# Reading a minibinder's interface with an iron-sulfur cluster assembly protein

The starting design is a 94-residue minibinder that lays two helices across the strands of an iron-sulfur cluster assembly protein from an unclassified Aureimonas. Every structure here is computed, and every shift in binding is a prediction, not a measurement.

Target sequence, possibly one domain of the protein: MSEDQKNQVLEMLRALPAPGGGDVVSRGMVSDIFVADGKAFFSISVPAAEAERFEGLRREAERRAAELPGLSSAMVALTAERRGGGMEAAPRERR

Starting design: SISEEEYLQFMAFLTVQLIEANGGDPDKISPENWRLFKKDLKRIWAPLRASLKNEKEVKKIKKKLKKIAYKKLGDKEGYKKAADKILDRFFKEQ

Predicted structure:
Amino acid sequence: MSEDQKNQVLEMLRALPAPGGGDVVSRGMVSDIFVADGKAFFSISVPAAEAERFEGLRREAERRAAELPGLSSAMVALTAERRGGGMEAAPRERR
Amino acid sequence: SISEEEYLQFMAFLTVQLIEANGGDPDKISPENWRLFKKDLKRIWAPLRASLKNEKEVKKIKKKLKKIAYKKLGDKEGYKKAADKILDRFFKEQ
Repeated sequence: MSEDQKNQVLEMLRALPAPGGGDVVSRGMVSDIFVADGKAFFSISVPAAEAERFEGLRREAERRAAELPGLSSAMVALTAERRGGGMEAAPRERR
Repeated sequence: SISEEEYLQFMAFLTVQLIEANGGDPDKISPENWRLFKKDLKRIWAPLRASLKNEKEVKKIKKKLKKIAYKKLGDKEGYKKAADKILDRFFKEQ
């Protein structure tokens, strides 16, 4: 039941055009999706400088998720991504 | 409607994400990342706060939020202090 709803949310997100092209799912920006009692919760990782460009997508994702079968609402957050080929700029040691 | 537990689970989830994105060090959170996190948590916290009757209930909920965040962090003991710092800062700025 919740697995189907998670897949429906993902398919809905794939259909939303994202700033800079493509969609947030194909670009690897969507967190794990939590579904409870007809509500979906997840975040979209965006570069901090682009957060305002993604606000419209965040709102639309909430609106559309609430219209999916078995869902009545959603909370979608924008989180800053941290990218740099991992945790370090260059390897300094091996563990 | 969204329950108290669901609000807390999501707030804790976002707090843990912020910690992990910064390697467990809250002092490395950039001003831009902090502002984005705070914007999200304010939006989630507002309806939860409005449902609480007094400051004793607010304190109880804040403690519950920290416990949920600790559970999500598991065995990462140093990260529990980061969760405390982040959440204390968030609520102080409210």

In the binder's first helix, I2, Y7, F10 and L14 cover a patch that includes target F41, M75 and A77, while E6 forms a salt bridge with target K39. In the second helix, L36 nestles among target A51, L78, T79 and A80, D40 and R43 hydrogen-bond to the target's backbone, and I44 rests against target M75.

Each trial changes the best design so far, called the parent, and is compared with it.

## Trial 1: I2M and L14T

What happens when the first helix takes I2M and L14T? The pair is expected to hurt badly. Binder I2 lies against target K39, F41 and M75, but methionine keeps only M75. The smaller, more polar T14 just grazes target A77, which leucine covers. Both changes thin the nonpolar contact, so either may be responsible.

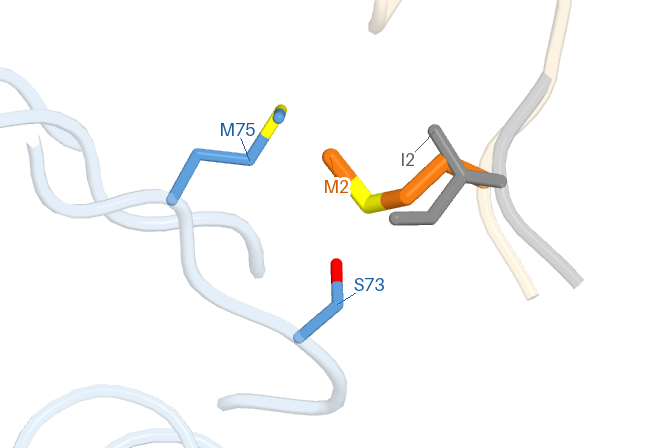
I2M near target S73 and M75, with the old binder laid onto the new pose; in close-ups the old side chain is gray, the new one orange and target residues blue. Dashes in these pictures mark polar contacts in a single prediction; the discussion ignores those that don't recur across predictions.

## Trial 2: Y7H and F10Q

How do the aromatic positions respond to Y7H and F10Q? By the score, the variant is far inferior. Binder H7 gives up tyrosine's contact with target M75, and Q10 keeps only M75 from phenylalanine's reach across target F41, F42, M75 and A77. The pose shifts, bringing binder F13 onto much of that patch. A polar amide is probably a poor cover for such a greasy surface.

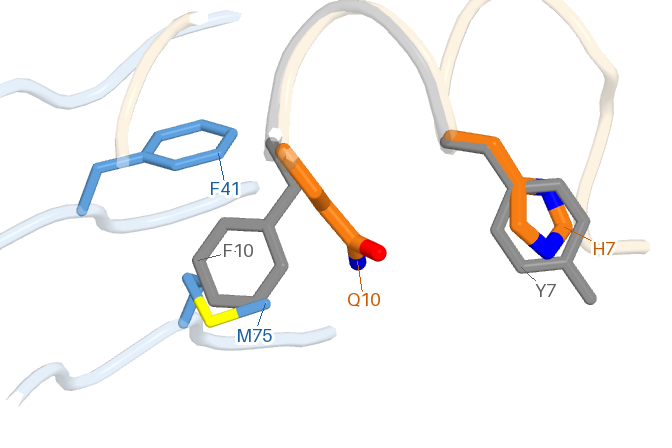
F10Q and Y7H near target F41 and M75, with the old binder laid onto the new pose.

## Trial 3: A21W and I44S

What comes of combining A21W with I44S? Together they are expected to hurt greatly. Alanine at binder position 21 only brushes target R82, whereas tryptophan leans on both T79 and R82. Serine, however, nearly loses isoleucine's contact with target M75. The added contact at one site may not repay the lost cover at the other.

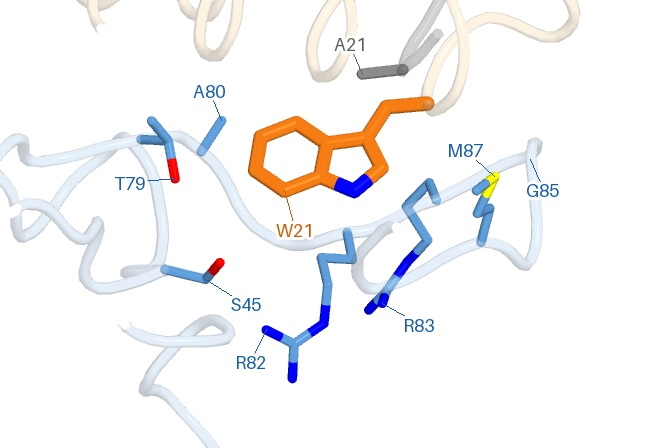
A21W near target T79, A80, R82 and R83.

## Trial 4: F13H and A21Q

Where do F13H and A21Q leave the design? It is far inferior by the score. In the parent, binder F13 rests on target S31 and A21 skims target R82. The variant has no reliably predicted pose, so there are no new contacts to explain the drop.

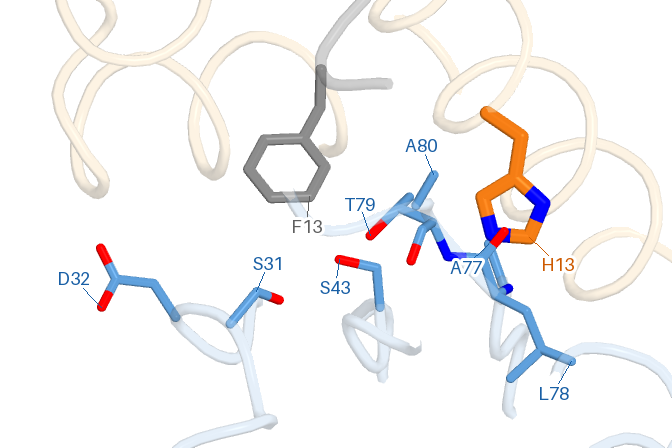
F13H near target S31, D32 and S43, with the variant laid onto the earlier design's pose.

## Trial 5: L14F and R43G

What follows from L14F with R43G? These changes are expected to do great harm, and the binder's placement becomes uncertain. Phenylalanine might crowd the spot where L14 meets target A77. Glycine removes the side chain that pairs with target E62 and hydrogen-bonds to the backbone of target V76, and it also tends to loosen helices. Either explanation is conjecture.

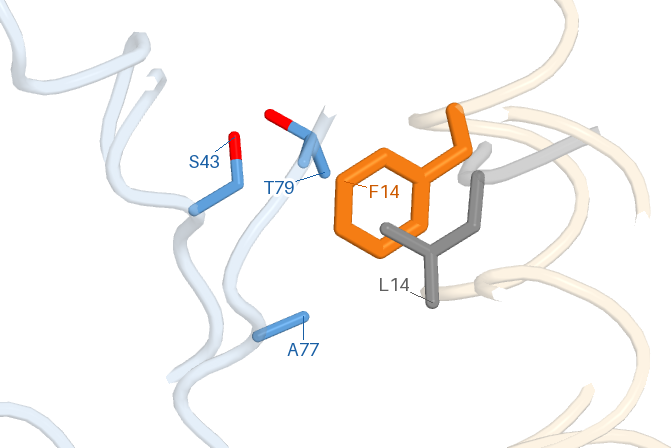
L14F near target S43, A77 and T79.

## Trial 6: F10L and E32N

How does the binder fare with F10L and E32N? The score makes it far inferior, and no dependable pose emerges. Leucine replaces the ring spanning target F41 to A77, and asparagine replaces a glutamate that scarcely reaches target A48. Without a trustworthy structure, the loss cannot be assigned to either.

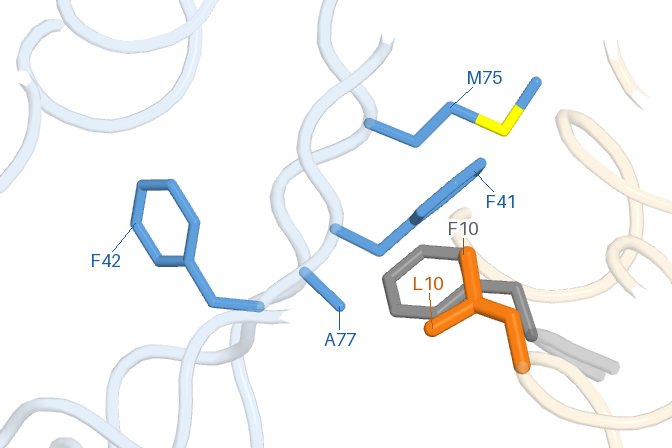
F10L near target F41, F42, M75 and A77.

## Trial 7: F10H and L36V

What if F10H comes with L36V? The combination is expected to hurt severely, again leaving the pose unresolved. Histidine puts a more polar ring where F10 covers target F41 and M75, while valine shortens the side chain that reaches target A51 and L78. Both helices may lose their footing at once.

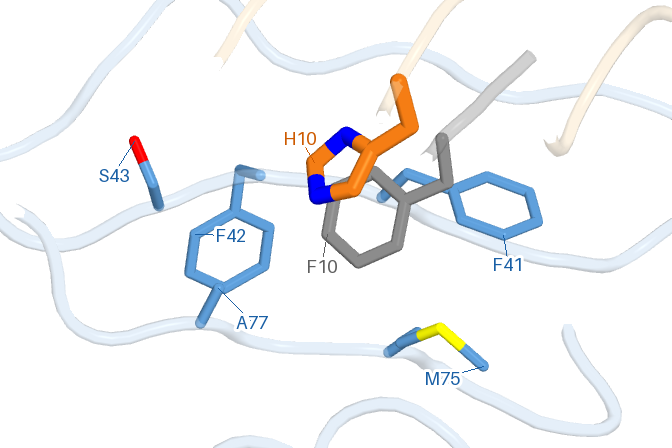
F10H near target F41, F42, M75 and A77.

## Trial 8: F10M, A21D and G23W

What is the effect of F10M, A21D and G23W? This design is far inferior by the score. Binder D21 gains a salt bridge with target R82, and W23, in a loop that made no lasting contact, grazes target R83. But M10 holds only target F41, letting go of F42, M75 and A77. That loss may outweigh the peripheral gains, though replacing a loop glycine could also strain the binder.

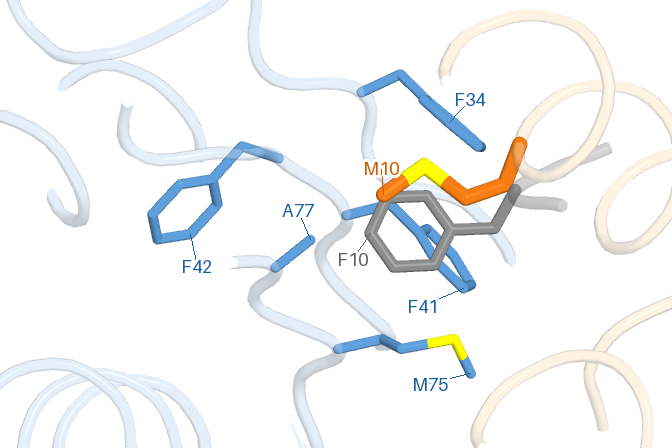
F10M near target F41, F42, M75 and A77.

## Trial 9: S3I and A21N

How does the design respond to S3I and A21N? The pair is expected to help, and the variant becomes the parent. Where alanine only skims target R82, binder N21 lies against it and hydrogen-bonds to the backbone of target A80. I3 makes no lasting contact, whereas serine brushed target K39. Binder Y7 gains target F41 as S1 and I2 lose contacts. The asparagine is a plausible contributor, but it is not tested alone.

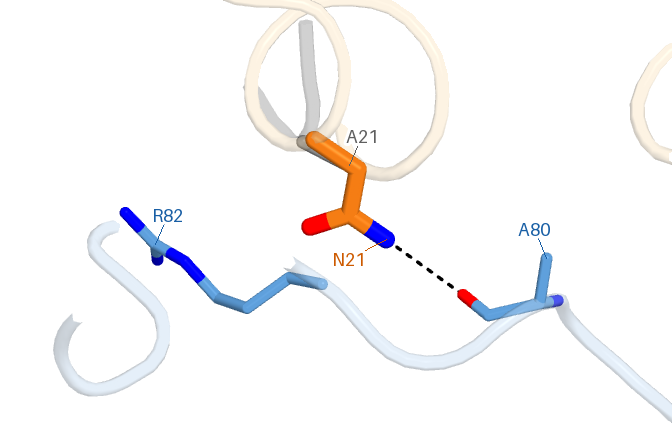
A21N near target A80 and R82.

## Trial 10: E6A, E20D and D40Q

What do E6A, E20D and D40Q bring? By the score the result is superior, and all three are carried forward in the new parent. Binder A6 stays against target F41 and gives up the salt bridge to K39, but it also removes a negative charge near target D37, which may ease repulsion.

Binder D20 forms a backbone hydrogen bond with target R82, where glutamate had no regular contact. Q40 keeps aspartate's contact with target A77 and its hydrogen bond to the L78 backbone, and now also presses against L78. Binder I3 settles onto target K39. The credit belongs to the set.

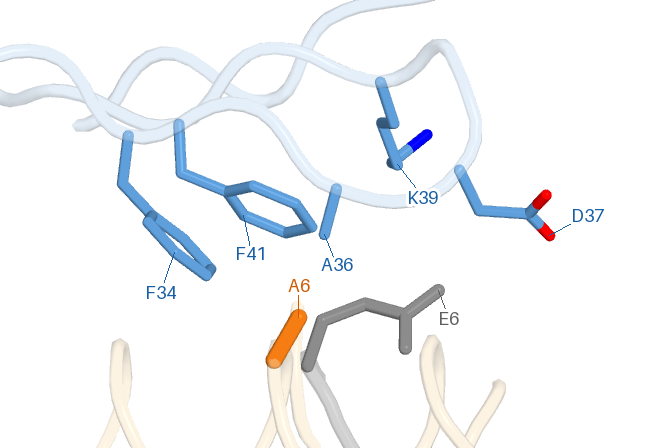
E6A near target D37, K39 and F41.

## Trial 11: Y7W, F10L and N21Q

What happens with Y7W, F10L and N21Q? They are expected to hurt considerably. Binder W7 keeps target F41 but loses K39, and L10 only skims the patch that phenylalanine covers. Q21 preserves the hydrogen bond to target A80 while leaving R82. The bulky tryptophan might keep the smaller leucine from seating, though the changes cannot be separated.

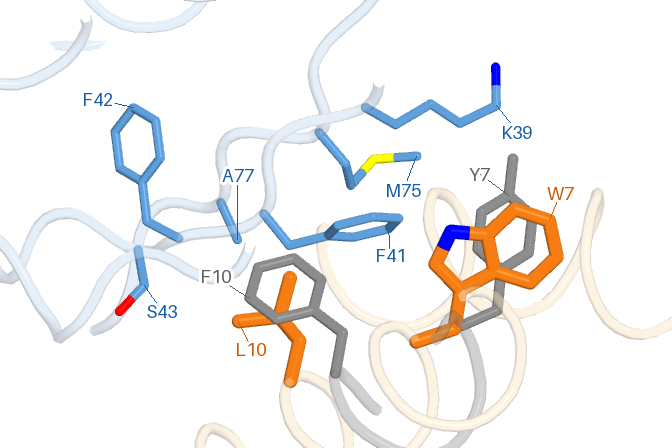
F10L and Y7W near target K39, F41, F42, M75 and A77.

## Trial 12: E32R and L36D

How does the second helix take E32R and L36D? The variant is far inferior by the score. Binder R32 makes firmer contact with target A48 than glutamate does. D36, however, merely brushes target A48 and A51, abandoning L78, T79 and A80. A short, charged side chain probably suits this largely nonpolar niche poorly.

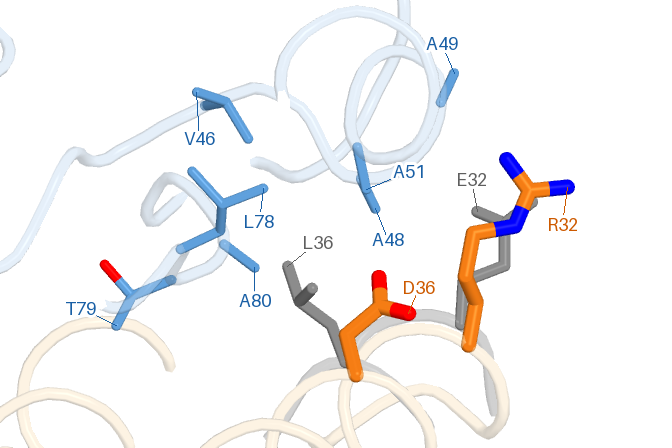
L36D and E32R near target A48, A51, L78, T79 and A80.

## Trial 13: N21D and E32A

What difference do N21D and E32A make? The score is about level, so the parent stays. Binder D21 remains against target R82 but loses the hydrogen bond to A80, and A32, like glutamate, hardly reaches target A48. That bond appears dispensable here, perhaps because a negative charge beside the arginine compensates.

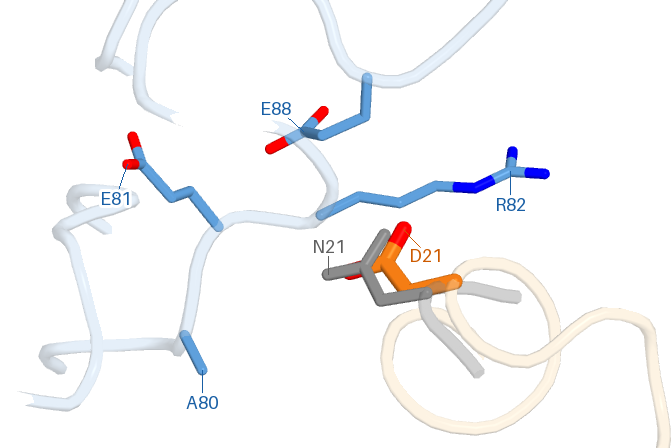
N21D near target A80, E81 and R82.

## Trial 14: F13M, Q40M and I44M

What results from F13M, Q40M and I44M? The methionines are expected to hurt, though less drastically than the earlier setbacks. Binder M13 loosens phenylalanine's contact with target S31, while M44 still meets target M75. M40 keeps target A77 and L78 and adds R58, but its side chain cannot supply glutamine's hydrogen bond to the L78 backbone. Leaving that strand edge without its partner may be part of the cost.

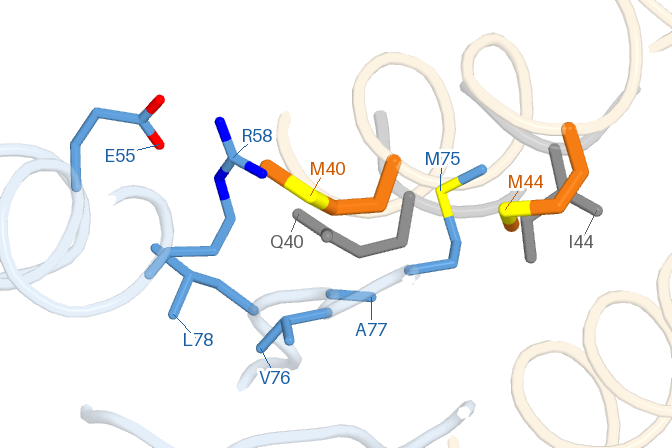
Q40M and I44M near target R58, M75, A77 and L78.

## Trial 15: Y7H and G23P

Where does Y7H lead when paired with G23P? The pair is expected to make little difference, and it is not kept. Binder H7 holds target F41 and trades K39 for M75, while P23 reaches target R82, which glycine does not. Histidine is tolerable in this setting, which hints that F10Q was the more damaging change in trial 2, although the parent differs.

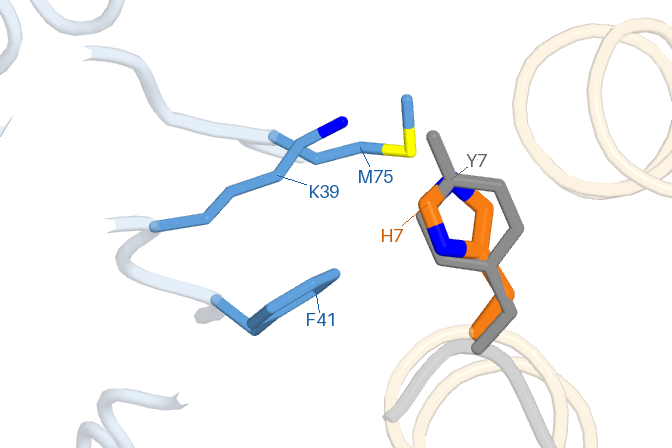
Y7H near target K39, F41 and M75.

## Trial 16: L14M and L36Y

How do L14M and L36Y compare with the leucines they replace? They give a design far inferior by the score. Binder M14 keeps target A77 and adds T79, but Y36 retains only target A51, losing L78, T79 and A80. The tyrosine may be too large to sit where leucine does.

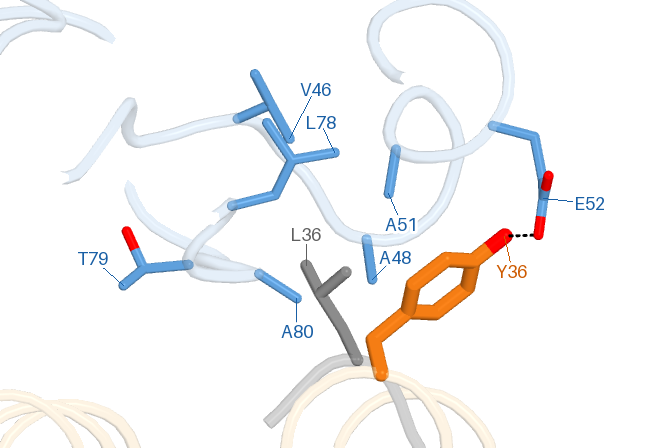
L36Y near target A51, L78, T79 and A80.

## Trial 17: F10L and D20Q

What does F10L do alongside D20Q? The score is essentially unchanged, and the parent remains. Binder L10 keeps target F41, F42 and M75, losing A77, and Q20 drops the backbone hydrogen bond to target R82. Binder I2 and I3 pick up target A36, which may compensate. Leucine can therefore serve at position 10, and its earlier poor results seem to depend on the surrounding sequence.

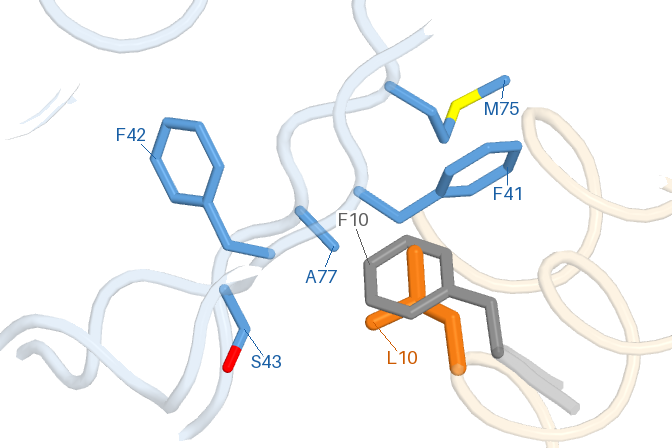
F10L near target F41, F42, M75 and A77.

## Trial 18: A6I, L36A and I44T

What comes of A6I, L36A and I44T? The set is expected to hurt heavily. Binder I6 adds target A36 to its contact with F41, and T44 still meets target M75. The alanine at binder position 36, though, loses all of leucine's contacts, and binder F10 slips off target M75. The vacated leucine site is the likeliest cause.

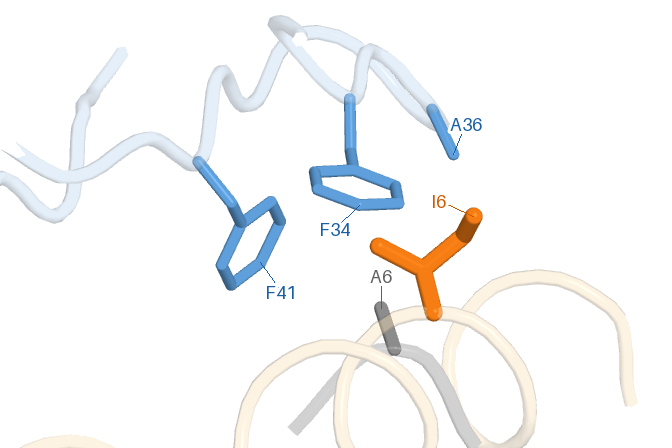
A6I near target F34, A36 and F41.

## Trial 19: I3M, F10L and L36I

How does the binder do with I3M, F10L and L36I? By the score it is far inferior. Binder M3 adds target D37 to K39 and F41, but L10 holds only target F41 and F42. I36 turns to target A48 and A51, leaving L78, T79 and A80. Isoleucine matches leucine in size but branches nearer the backbone, so shape probably matters here.

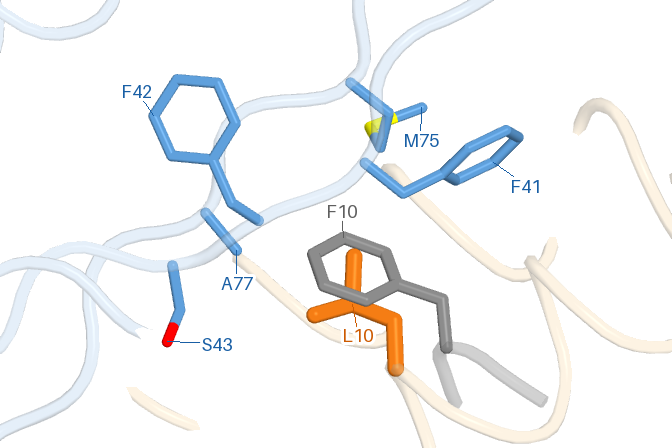
F10L near target F41, F42, M75 and A77.

## What this target wants from a binder

The best design overall comes from trial 10 and carries S3I, E6A, E20D, A21N and D40Q. It is superior to the start by the score, and its interface is predicted with confidence.

Final design: SIIEEAYLQFMAFLTVQLIDNNGGDPDKISPENWRLFKKQLKRIWAPLRASLKNEKEVKKIKKKLKKIAYKKLGDKEGYKKAADKILDRFFKEQ

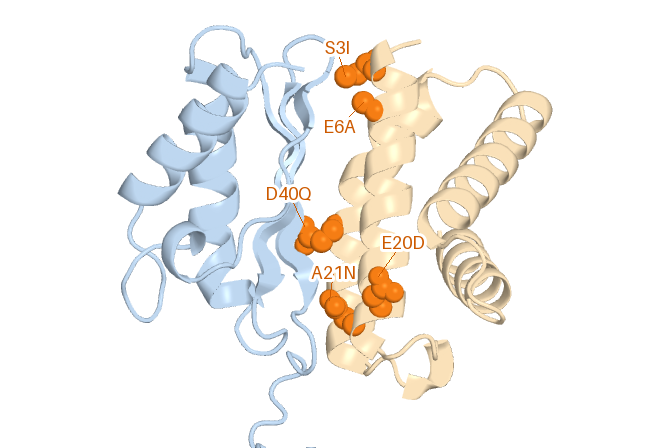
The whole final complex, with the target pale blue, the binder pale orange and side chains that differ from the start as orange spheres.

The predictions favor nonpolar cover over the target's strands. Phenylalanine at binder position 10 spans target F41, F42, M75 and A77. Leucine sometimes suffices there, while glutamine, histidine and methionine appear only in much poorer designs. Leucine is also favored at binder position 36, between target A51 and the stretch from L78 to A80: every design with a smaller, larger, charged or differently branched replacement falls far behind. Binder F13, L14 and I44 are likewise best retained. Because changes always come in groups, these preferences are inferences.

Around that core, the predictions favor polar side chains that meet the target's backbone, such as binder Q40 at target L78 and binder N21 at target A80. A small, neutral residue at binder position 6 avoids placing a negative charge beside target D37. Binder positions 7, 20 and 21 allow some variation. The main thing to avoid is giving up close nonpolar contact around target F41, M75 and L78, since new contacts at the rim are seldom predicted to make up for it.